# A nanobody against 6-carboxy-5,6,7,8-tetrahydropterin synthase

This site on bacterial 6-carboxy-5,6,7,8-tetrahydropterin synthase mixes nonpolar helical surface with exposed backbone and charged side chains. A binder has to cover the nonpolar parts while finding partners for the polar groups it takes away from water. All structures and effects described here are computed predictions, evaluated at the interface rather than measured.

Target sequence: METQTPITITKEYRWEMGHRLAAHAGHCRNLHGHSYRAVVALTGHAGENGMVLDFAEVTEAVRPIIDSLDHATMLQDSDEPLTGMLCSLGLKVVSVPFTPTTEELCRWMLGEIAGGLKARGAAGTLALTIHETSTSTVTMSQRL

Starting nanobody (VHH): EVQLVESGGGLVQAGGSLRLSCVASGINYIIFSLAWYRQPPGNERDWVATIGFGTTSYADSVKGRFTVSRDNAKNTLYLQMNSLEPEDTATYYCWDYANQIWGQGTLVTVSS

Folding the sequences together gives this model.
Amino acid sequence: METQTPITITKEYRWEMGHRLAAHAGHCRNLHGHSYRAVVALTGHAGENGMVLDFAEVTEAVRPIIDSLDHATMLQDSDEPLTGMLCSLGLKVVSVPFTPTTEELCRWMLGEIAGGLKARGAAGTLALTIHETSTSTVTMSQRL
Amino acid sequence: EVQLVESGGGLVQAGGSLRLSCVASGINYIIFSLAWYRQPPGNERDWVATIGFGTTSYADSVKGRFTVSRDNAKNTLYLQMNSLEPEDTATYYCWDYANQIWGQGTLVTVSS
Repeated sequence: METQTPITITKEYRWEMGHRLAAHAGHCRNLHGHSYRAVVALTGHAGENGMVLDFAEVTEAVRPIIDSLDHATMLQDSDEPLTGMLCSLGLKVVSVPFTPTTEELCRWMLGEIAGGLKARGAAGTLALTIHETSTSTVTMSQRL
Repeated sequence: EVQLVESGGGLVQAGGSLRLSCVASGINYIIFSLAWYRQPPGNERDWVATIGFGTTSYADSVKGRFTVSRDNAKNTLYLQMNSLEPEDTATYYCWDYANQIWGQGTLVTVSS
């Protein structure tokens, strides 16, 4: 019954990904890329085994999405003819229904990871921070 | 547009079984995390089960009776419901964690 002080565990993941914002007036309308870093933070209470969640289980709920994005180009599904041209060349493209900003990427990944952690019995608060550059980040959180 | 469409609901007697389906459309990428929720008449939506990155979990009230599974080739999530009880009567919804969207729901009525 009594609640211990919450503990936050973190794991980091990195991947390379290109993108562009097709309707943007500035530099971001050009195809470009980032060395992304994601920090996954789960805040909860240690169980009988002394862990909030095994770090390996956190990675199971994250690694597959990272692998699907790594060395890909993320484009909004309406971004044609660019999407078709890249696919015709056999390049790795991830086509999404949202503008591929860091904010939308973060929202999308947060949801997938939240479901993966929920499936593993995690409780508490999940926060995801995506670093698109060394100085530019987006953070979102949700309850599990 | 991403859409989720549930089907398979209906009237069944207590002790019976039903299998629900949720088909996702309008996406061309892997969906890793999906869930079933249910809303009993006049009540709030309750979590039933989640499948995420190959692992599943269930609400205590359905453990051992319900099984979630998926067919990635068809972008379809399933809920096999066995040993149904009148308390399982609800509209069942699927939930896409990443896109934060609900299906329109499918009604399950369990009669005693």

Residues are numbered sequentially along each chain, with no antibody scheme. Each step mutates the nanobody and is compared with the running best, initially the starting design. Mutations are discarded unless described as kept.

## CDR1 and CDR2 against the helices

Step 1 puts leucine in place of Ile51 and serine in place of Thr56, two CDR2 residues that only graze the target's Ala119. Predicted affinity decreases sharply. The replacements graze it too, but the binder's Gly52 loses a backbone hydrogen bond to the target's Arg120, and packing thins at binder residues Ser33 and Phe53. One or both of the original β-branched side chains may help shape the loop.

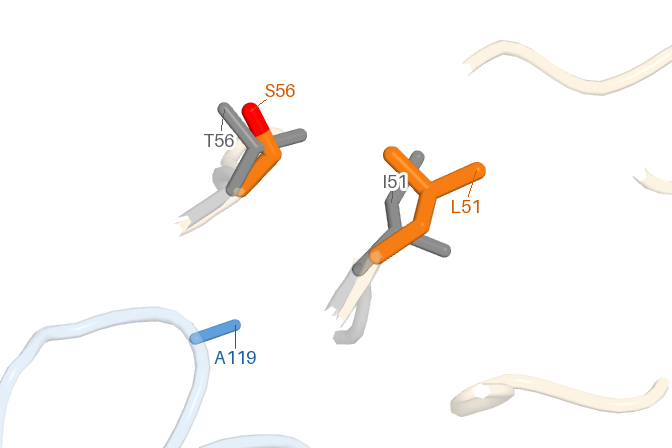
Leu51 and Ser56 near the target's Ala119, with old side chains in gray, new ones in orange and target residues in blue. The close-ups each come from a single predicted structure, whose polar contacts are dashed; the description keeps to bonds found in a majority of the models.

Step 2 tries leucine in place of Phe32, a CDR1 residue that packs against the target's Pro64, Ile65 and Glu112 and hydrogen-bonds to Glu112 through its backbone. The result is a large decrease in predicted affinity. Leucine holds on to Glu112 but leaves Pro64 and Ile65, suggesting that this nonpolar patch needs the ring's reach.

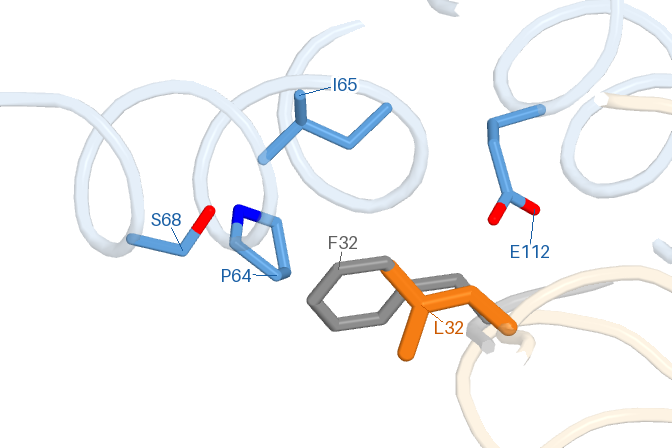
Leucine in place of Phe32, with the target's Pro64, Ile65, Ser68 and Glu112.

Step 3 pairs leucine in place of Phe32 with asparagine in place of Phe53, whose CDR2 ring spans the target's Glu60, Ala61, Pro64, Ile65, Glu112 and Gly116. Predicted affinity again decreases steeply. Asn53 packs only against Pro64, and Leu32 lacks the backbone bond to Glu112. Because Leu32 is costly alone, asparagine's share is unknown.

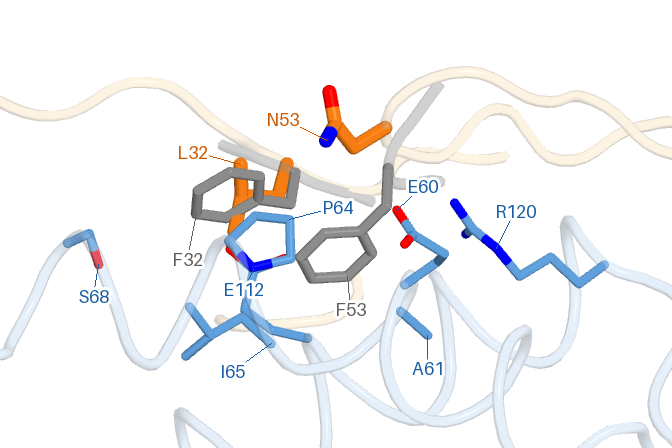
Asn53 and Leu32 near the target's Pro64, Ile65, Glu112 and Arg120.

Step 4 introduces glycine in place of Ser57 in CDR2. The serine hydrogen-bonds to the backbone of the target's Lys118 and rests against Ala119. Predicted affinity decreases greatly. The bond disappears and, farther away, the binder's Phe32 slips off the target's Pro64 and Ile65. In this background, the change seems to affect how the whole binder sits.

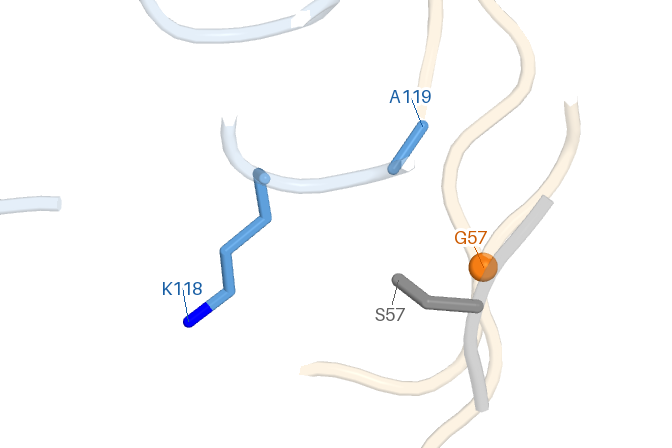
Glycine in place of Ser57, beside the target's Lys118 and Ala119.

Step 5 combines glutamine in place of Asn28, which lies against the target's Ser95, with tryptophan in place of Thr55, which touches the target's Ala119 and hydrogen-bonds to Arg120. There is a large decrease in predicted affinity. No reliable binding pose emerges, so crowding by tryptophan is only a guess, and glutamine may contribute.

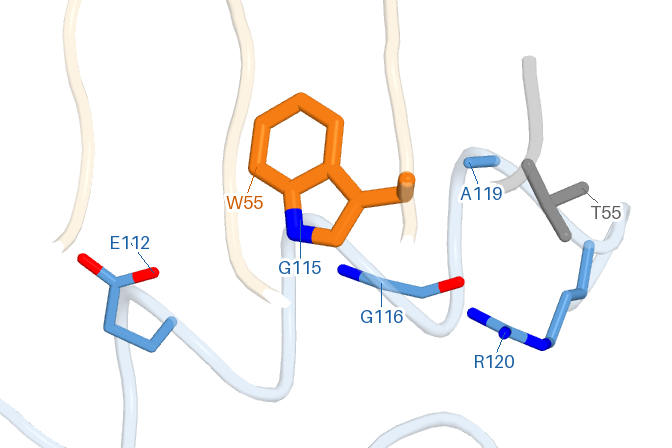
Tryptophan in place of Thr55, with the target's Gly116, Ala119 and Arg120.

## CDR3 and the Trp108 region

Step 6 places glycine in place of Ala98, a CDR3 residue packed against the target's Trp108 and Glu112. Predicted affinity increases, and Gly98 is kept in the running best. Glycine only brushes the target's Arg107, Trp108, Gly111 and Glu112, while the binder's Asp96 comes near the like-charged Glu112. These contacts do not explain the gain; perhaps losing the methyl group eases a tight fit or frees the backbone.

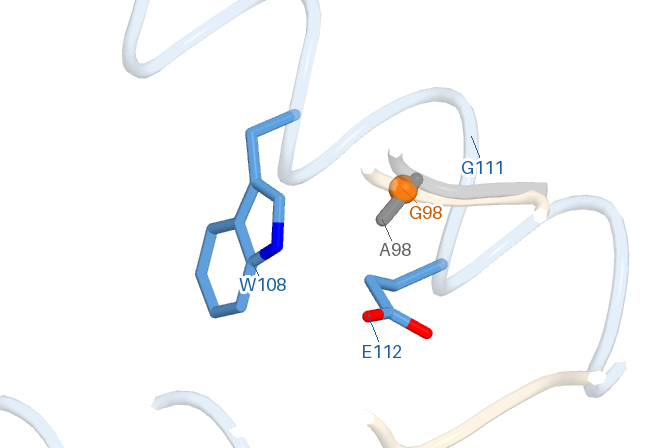
Glycine in place of Ala98, facing the target's Trp108, Gly111 and Glu112.

Step 7 uses aspartate in place of that lightly contacting Gly98 and tyrosine in place of Thr55, the partner of the target's Ala119 and Arg120. Predicted affinity decreases substantially. The binder adopts a different pose, with Tyr55 on the target's Val94 and Asp98 in a salt bridge with the target's Lys92. One or both larger residues probably fit the original site poorly.

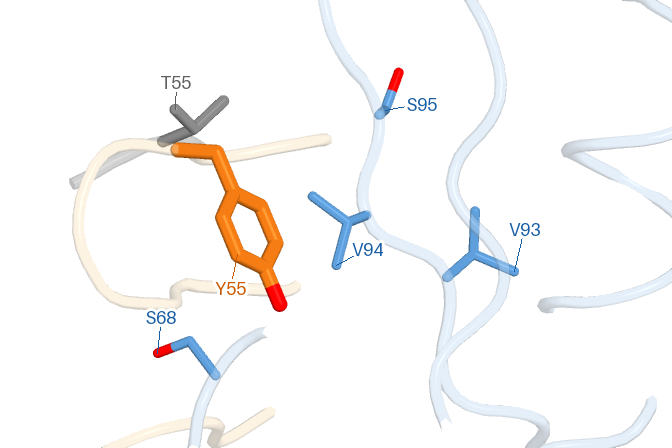
Tyrosine in place of Thr55 near the target's Val93, Val94 and Ser95, with the earlier binder overlaid on this pose.

## The loops around Glu112 and Arg120

Step 8 tests tyrosine in place of Phe53, which now covers the target's Ala61, Pro64, Ile65, Glu112 and Gly116. Predicted affinity is essentially unchanged, and phenylalanine stays. Tyrosine retains the packing on Pro64 and a backbone bond to the target's Arg120, while the binder's Gly52 and Thr55 lose their bonds to that arginine. New packing of the binder's Phe32 on the target's Ser68 may partly compensate.

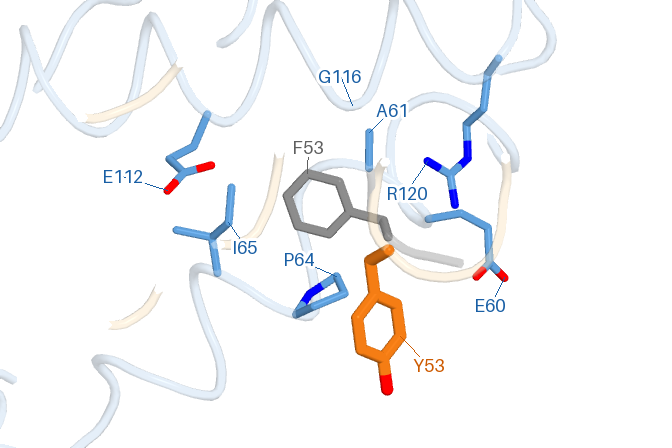
Tyrosine in place of Phe53, among the target's Ala61, Pro64, Ile65 and Arg120.

Step 9 brings threonine in place of Ser33 and arginine in place of Gly98. The CDR1 serine hydrogen-bonds to the target's Glu112 and Gly116, and the glycine skims the target's Trp108 region. A steep decrease in predicted affinity follows, with no dependable pose. Both positions lie close to the helix, so added bulk at either could be responsible.

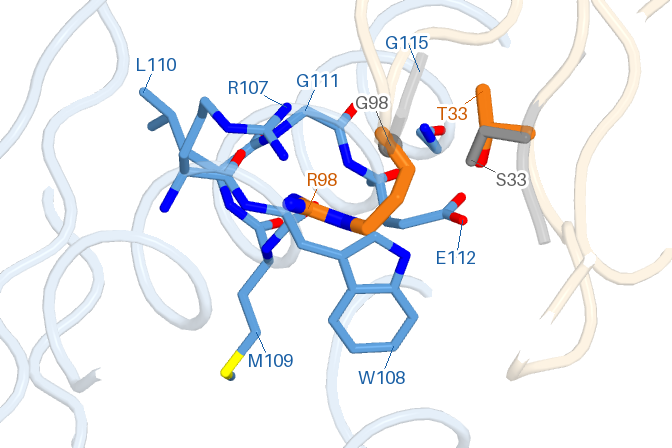
Thr33 and Arg98 overlaid on the earlier pose, near the target's Trp108, Glu112, Gly115 and Gly116.

Step 10 has threonine in place of Ser57, the hydrogen-bond partner of the target's Lys118 backbone. Predicted affinity decreases heavily. Threonine still packs against the target's Ala119 but misses the bond despite having a hydroxyl. Its branch may be awkward in this space.

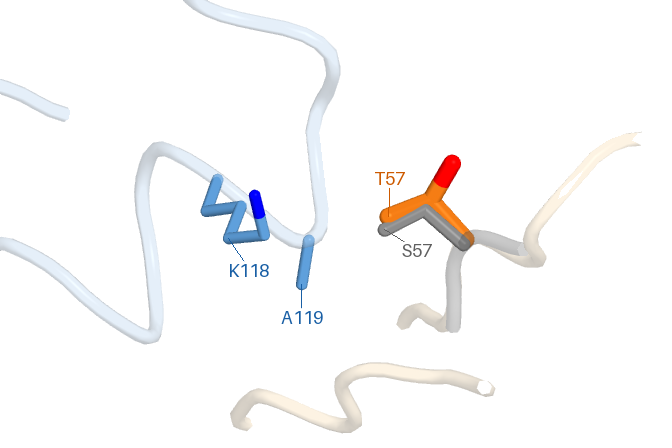
Threonine in place of Ser57, beside the target's Lys118 and Ala119.

Step 11 sets threonine in place of Ile31, which grazes the target's Glu112, and leucine in place of Phe53, the ring over the target's Pro64 and Ile65. Predicted affinity decreases. Thr31 remains peripheral, while Leu53 packs only on Pro64. Tyrosine loses the same packing without penalty, so that loss is not a sufficient explanation; either the missing ring or Thr31 may matter.

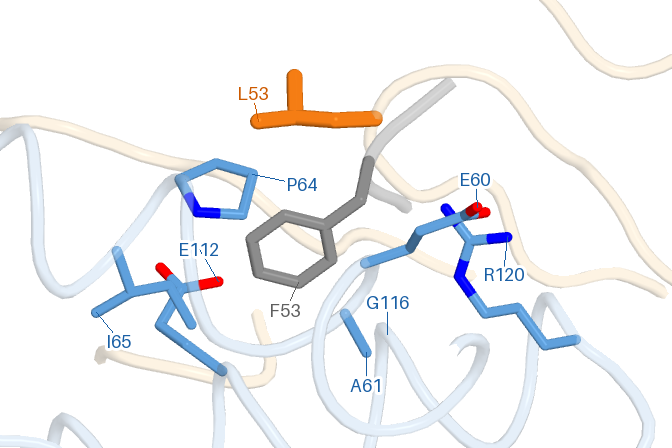
Leucine in place of Phe53, with the target's Ala61, Pro64, Ile65 and Arg120.

Step 12 puts asparagine in place of Gln100, a CDR3 residue in faint contact with the target's Arg107. Predicted affinity shows a large decrease, and the complex cannot be placed reliably. So slight a contact does not account for this; the glutamine may support the loop's conformation.

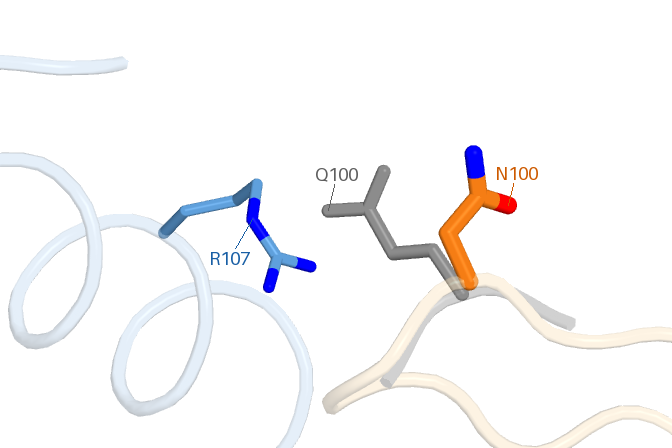
Asparagine in place of Gln100, overlaid on the earlier pose near the target's Arg107.

Step 13 tries tyrosine in place of Gly52, whose backbone hydrogen-bonds to the target's Arg120. Predicted affinity holds about level, and glycine stays. Tyrosine bonds instead to the backbone of the target's Ala61 and packs against Ala61 and Gly116, while the binder's Phe53 leaves the target's Ala61 and Ile65. The neighbors appear to trade contacts without net benefit.

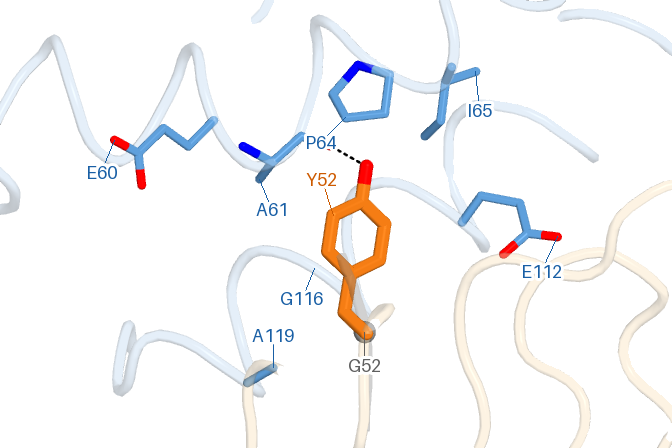
Tyrosine in place of Gly52, near the target's Ala61, Ile65 and Gly116.

Step 14 introduces asparagine in place of Ser33, which nestles against the target's Glu112 and Gly115 and bonds to the helix backbone. Predicted affinity decreases sharply. Asparagine preserves the hydrogen bonds and adds one to the Glu112 side chain, yet the binder's Thr50, Gly52 and Phe53 all lose contacts. The larger residue probably displaces CDR2, outweighing the extra bond.

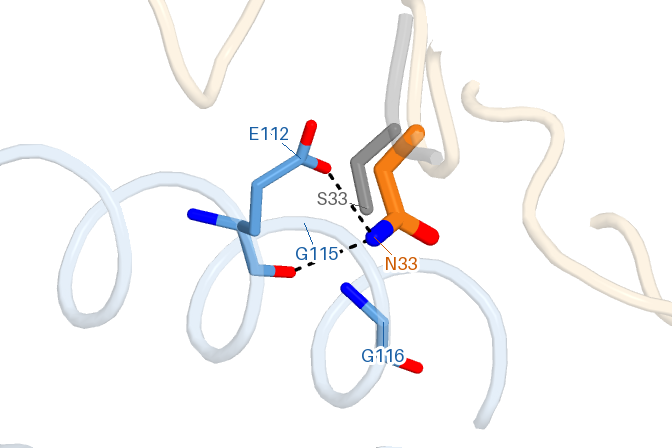
Asparagine in place of Ser33, with the target's Glu112, Gly115 and Gly116.

Step 15 combines phenylalanine in place of Ile31 with lysine in place of Gly98, both in light contact with the target's Glu112. The decrease in predicted affinity is large, and no trustworthy pose is found. Lysine could in principle pair with the glutamate but may lack room, although Phe31 could also be the cause.

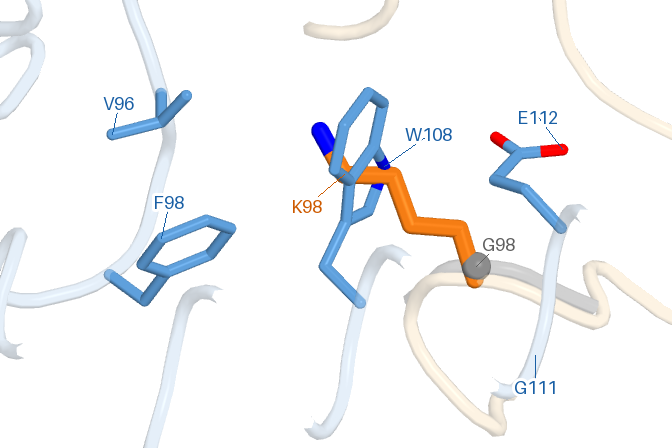
Lysine in place of Gly98, overlaid on the earlier pose near the target's Trp108, Gly111 and Glu112.

## The flanks by Trp108 and Ala119

Step 16 puts lysine in place of Ile30, which brushes the target's Ser68, Trp108 and Glu112, and glycine in place of Ser57, the partner of the target's Lys118 backbone. Predicted affinity increases, and both mutations are kept. Lys30 grazes the target's Glu112 without a salt bridge, and Gly57 grazes Ala119. The binder's Tyr29 gains a hydrogen bond to the target's Trp108, and the binder's Asp96 no longer sits close to Glu112, both plausible benefits. Gly57 alone is costly in step 4, but that design lacks Gly98, so neither mutation can take sole credit.

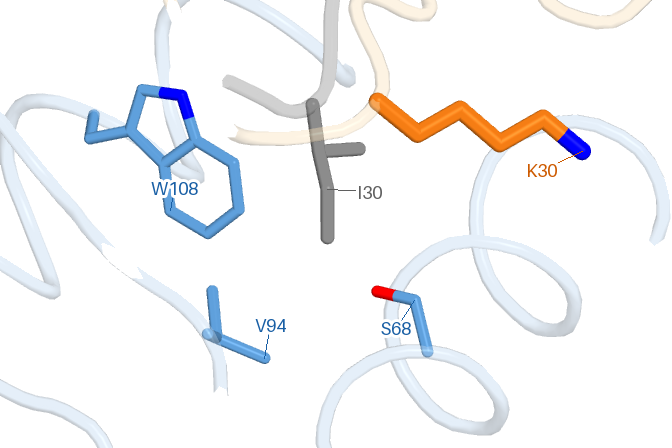
Lysine in place of Ile30, with the target's Ser68, Val94 and Trp108.

Step 17 tests isoleucine in place of Gly57, which just reaches the target's Ala119. Predicted affinity decreases greatly. The pose shifts, leaving Ile57 loosely against the target's Thr83, Cys87 and Ser95, and the binder's Tyr29 loses its bond to the target's Trp108. As with threonine, a branched side chain seems to fit poorly here.

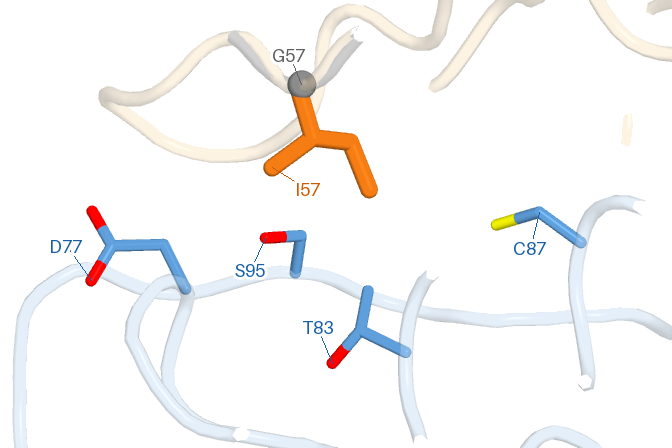
Isoleucine in place of Gly57 near the target's Thr83, Cys87 and Ser95, with the earlier binder overlaid on this pose.

Step 18 places glutamate in place of the same Gly57 beside the target's Ala119. Predicted affinity decreases steeply, with no credible pose. The target's Lys118 and Arg120 offer opposite charges nearby, but room for the side chain is probably the greater constraint.

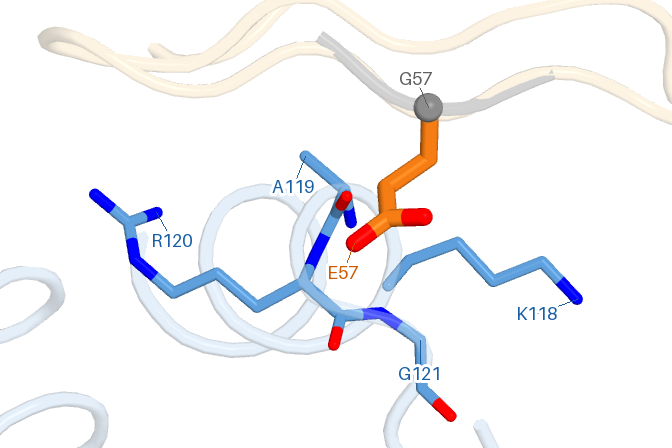
Glutamate in place of Gly57, overlaid on the earlier pose near the target's Lys118, Ala119 and Arg120.

## The resulting interface

The overall best is the design from step 16, carrying Lys30, Gly57 and Gly98. Its interface is modelled with confidence, and predicted affinity shows a large increase over the start.

Final sequence: EVQLVESGGGLVQAGGSLRLSCVASGINYKIFSLAWYRQPPGNERDWVATIGFGTTGYADSVKGRFTVSRDNAKNTLYLQMNSLEPEDTATYYCWDYGNQIWGQGTLVTVSS

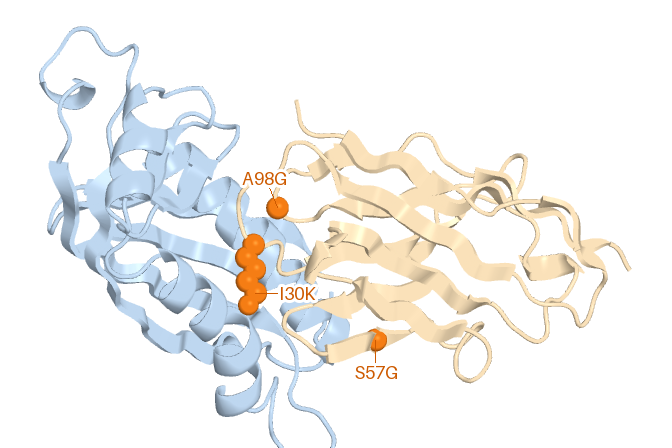
The final complex, with the target in pale blue, the binder in pale orange and side chains that differ from the start as orange spheres.

## What this target wants

The predictions favor aromatic cover for the target's Pro64 and Ile65: phenylalanine at binder position 32, and phenylalanine or tyrosine at 53. Beside them, a small serine at 33 hydrogen-bonds to the helix at the target's Glu112 and Gly116. On one flank, the binder's Tyr29 engages the target's Trp108; on the other, binder residues 52, 53 and 55 hydrogen-bond to the target's Arg120. The binder's Tyr97 covers the target's Gly111, Ala114 and Gly115, though neither it nor Tyr29 is varied here.

Glycine is favored at binder position 98. Position 57 prefers serine, or glycine in the company of Lys30 and Gly98. The models argue against larger side chains at 33 and 57 and, less certainly because the mutations come in pairs, against aromatics at 55 and charges at 98. They also favor leaving the binder's Gln100 and the Ile51–Thr56 pair alone, since even conservative mutations at these lightly contacting positions bring large decreases in predicted affinity.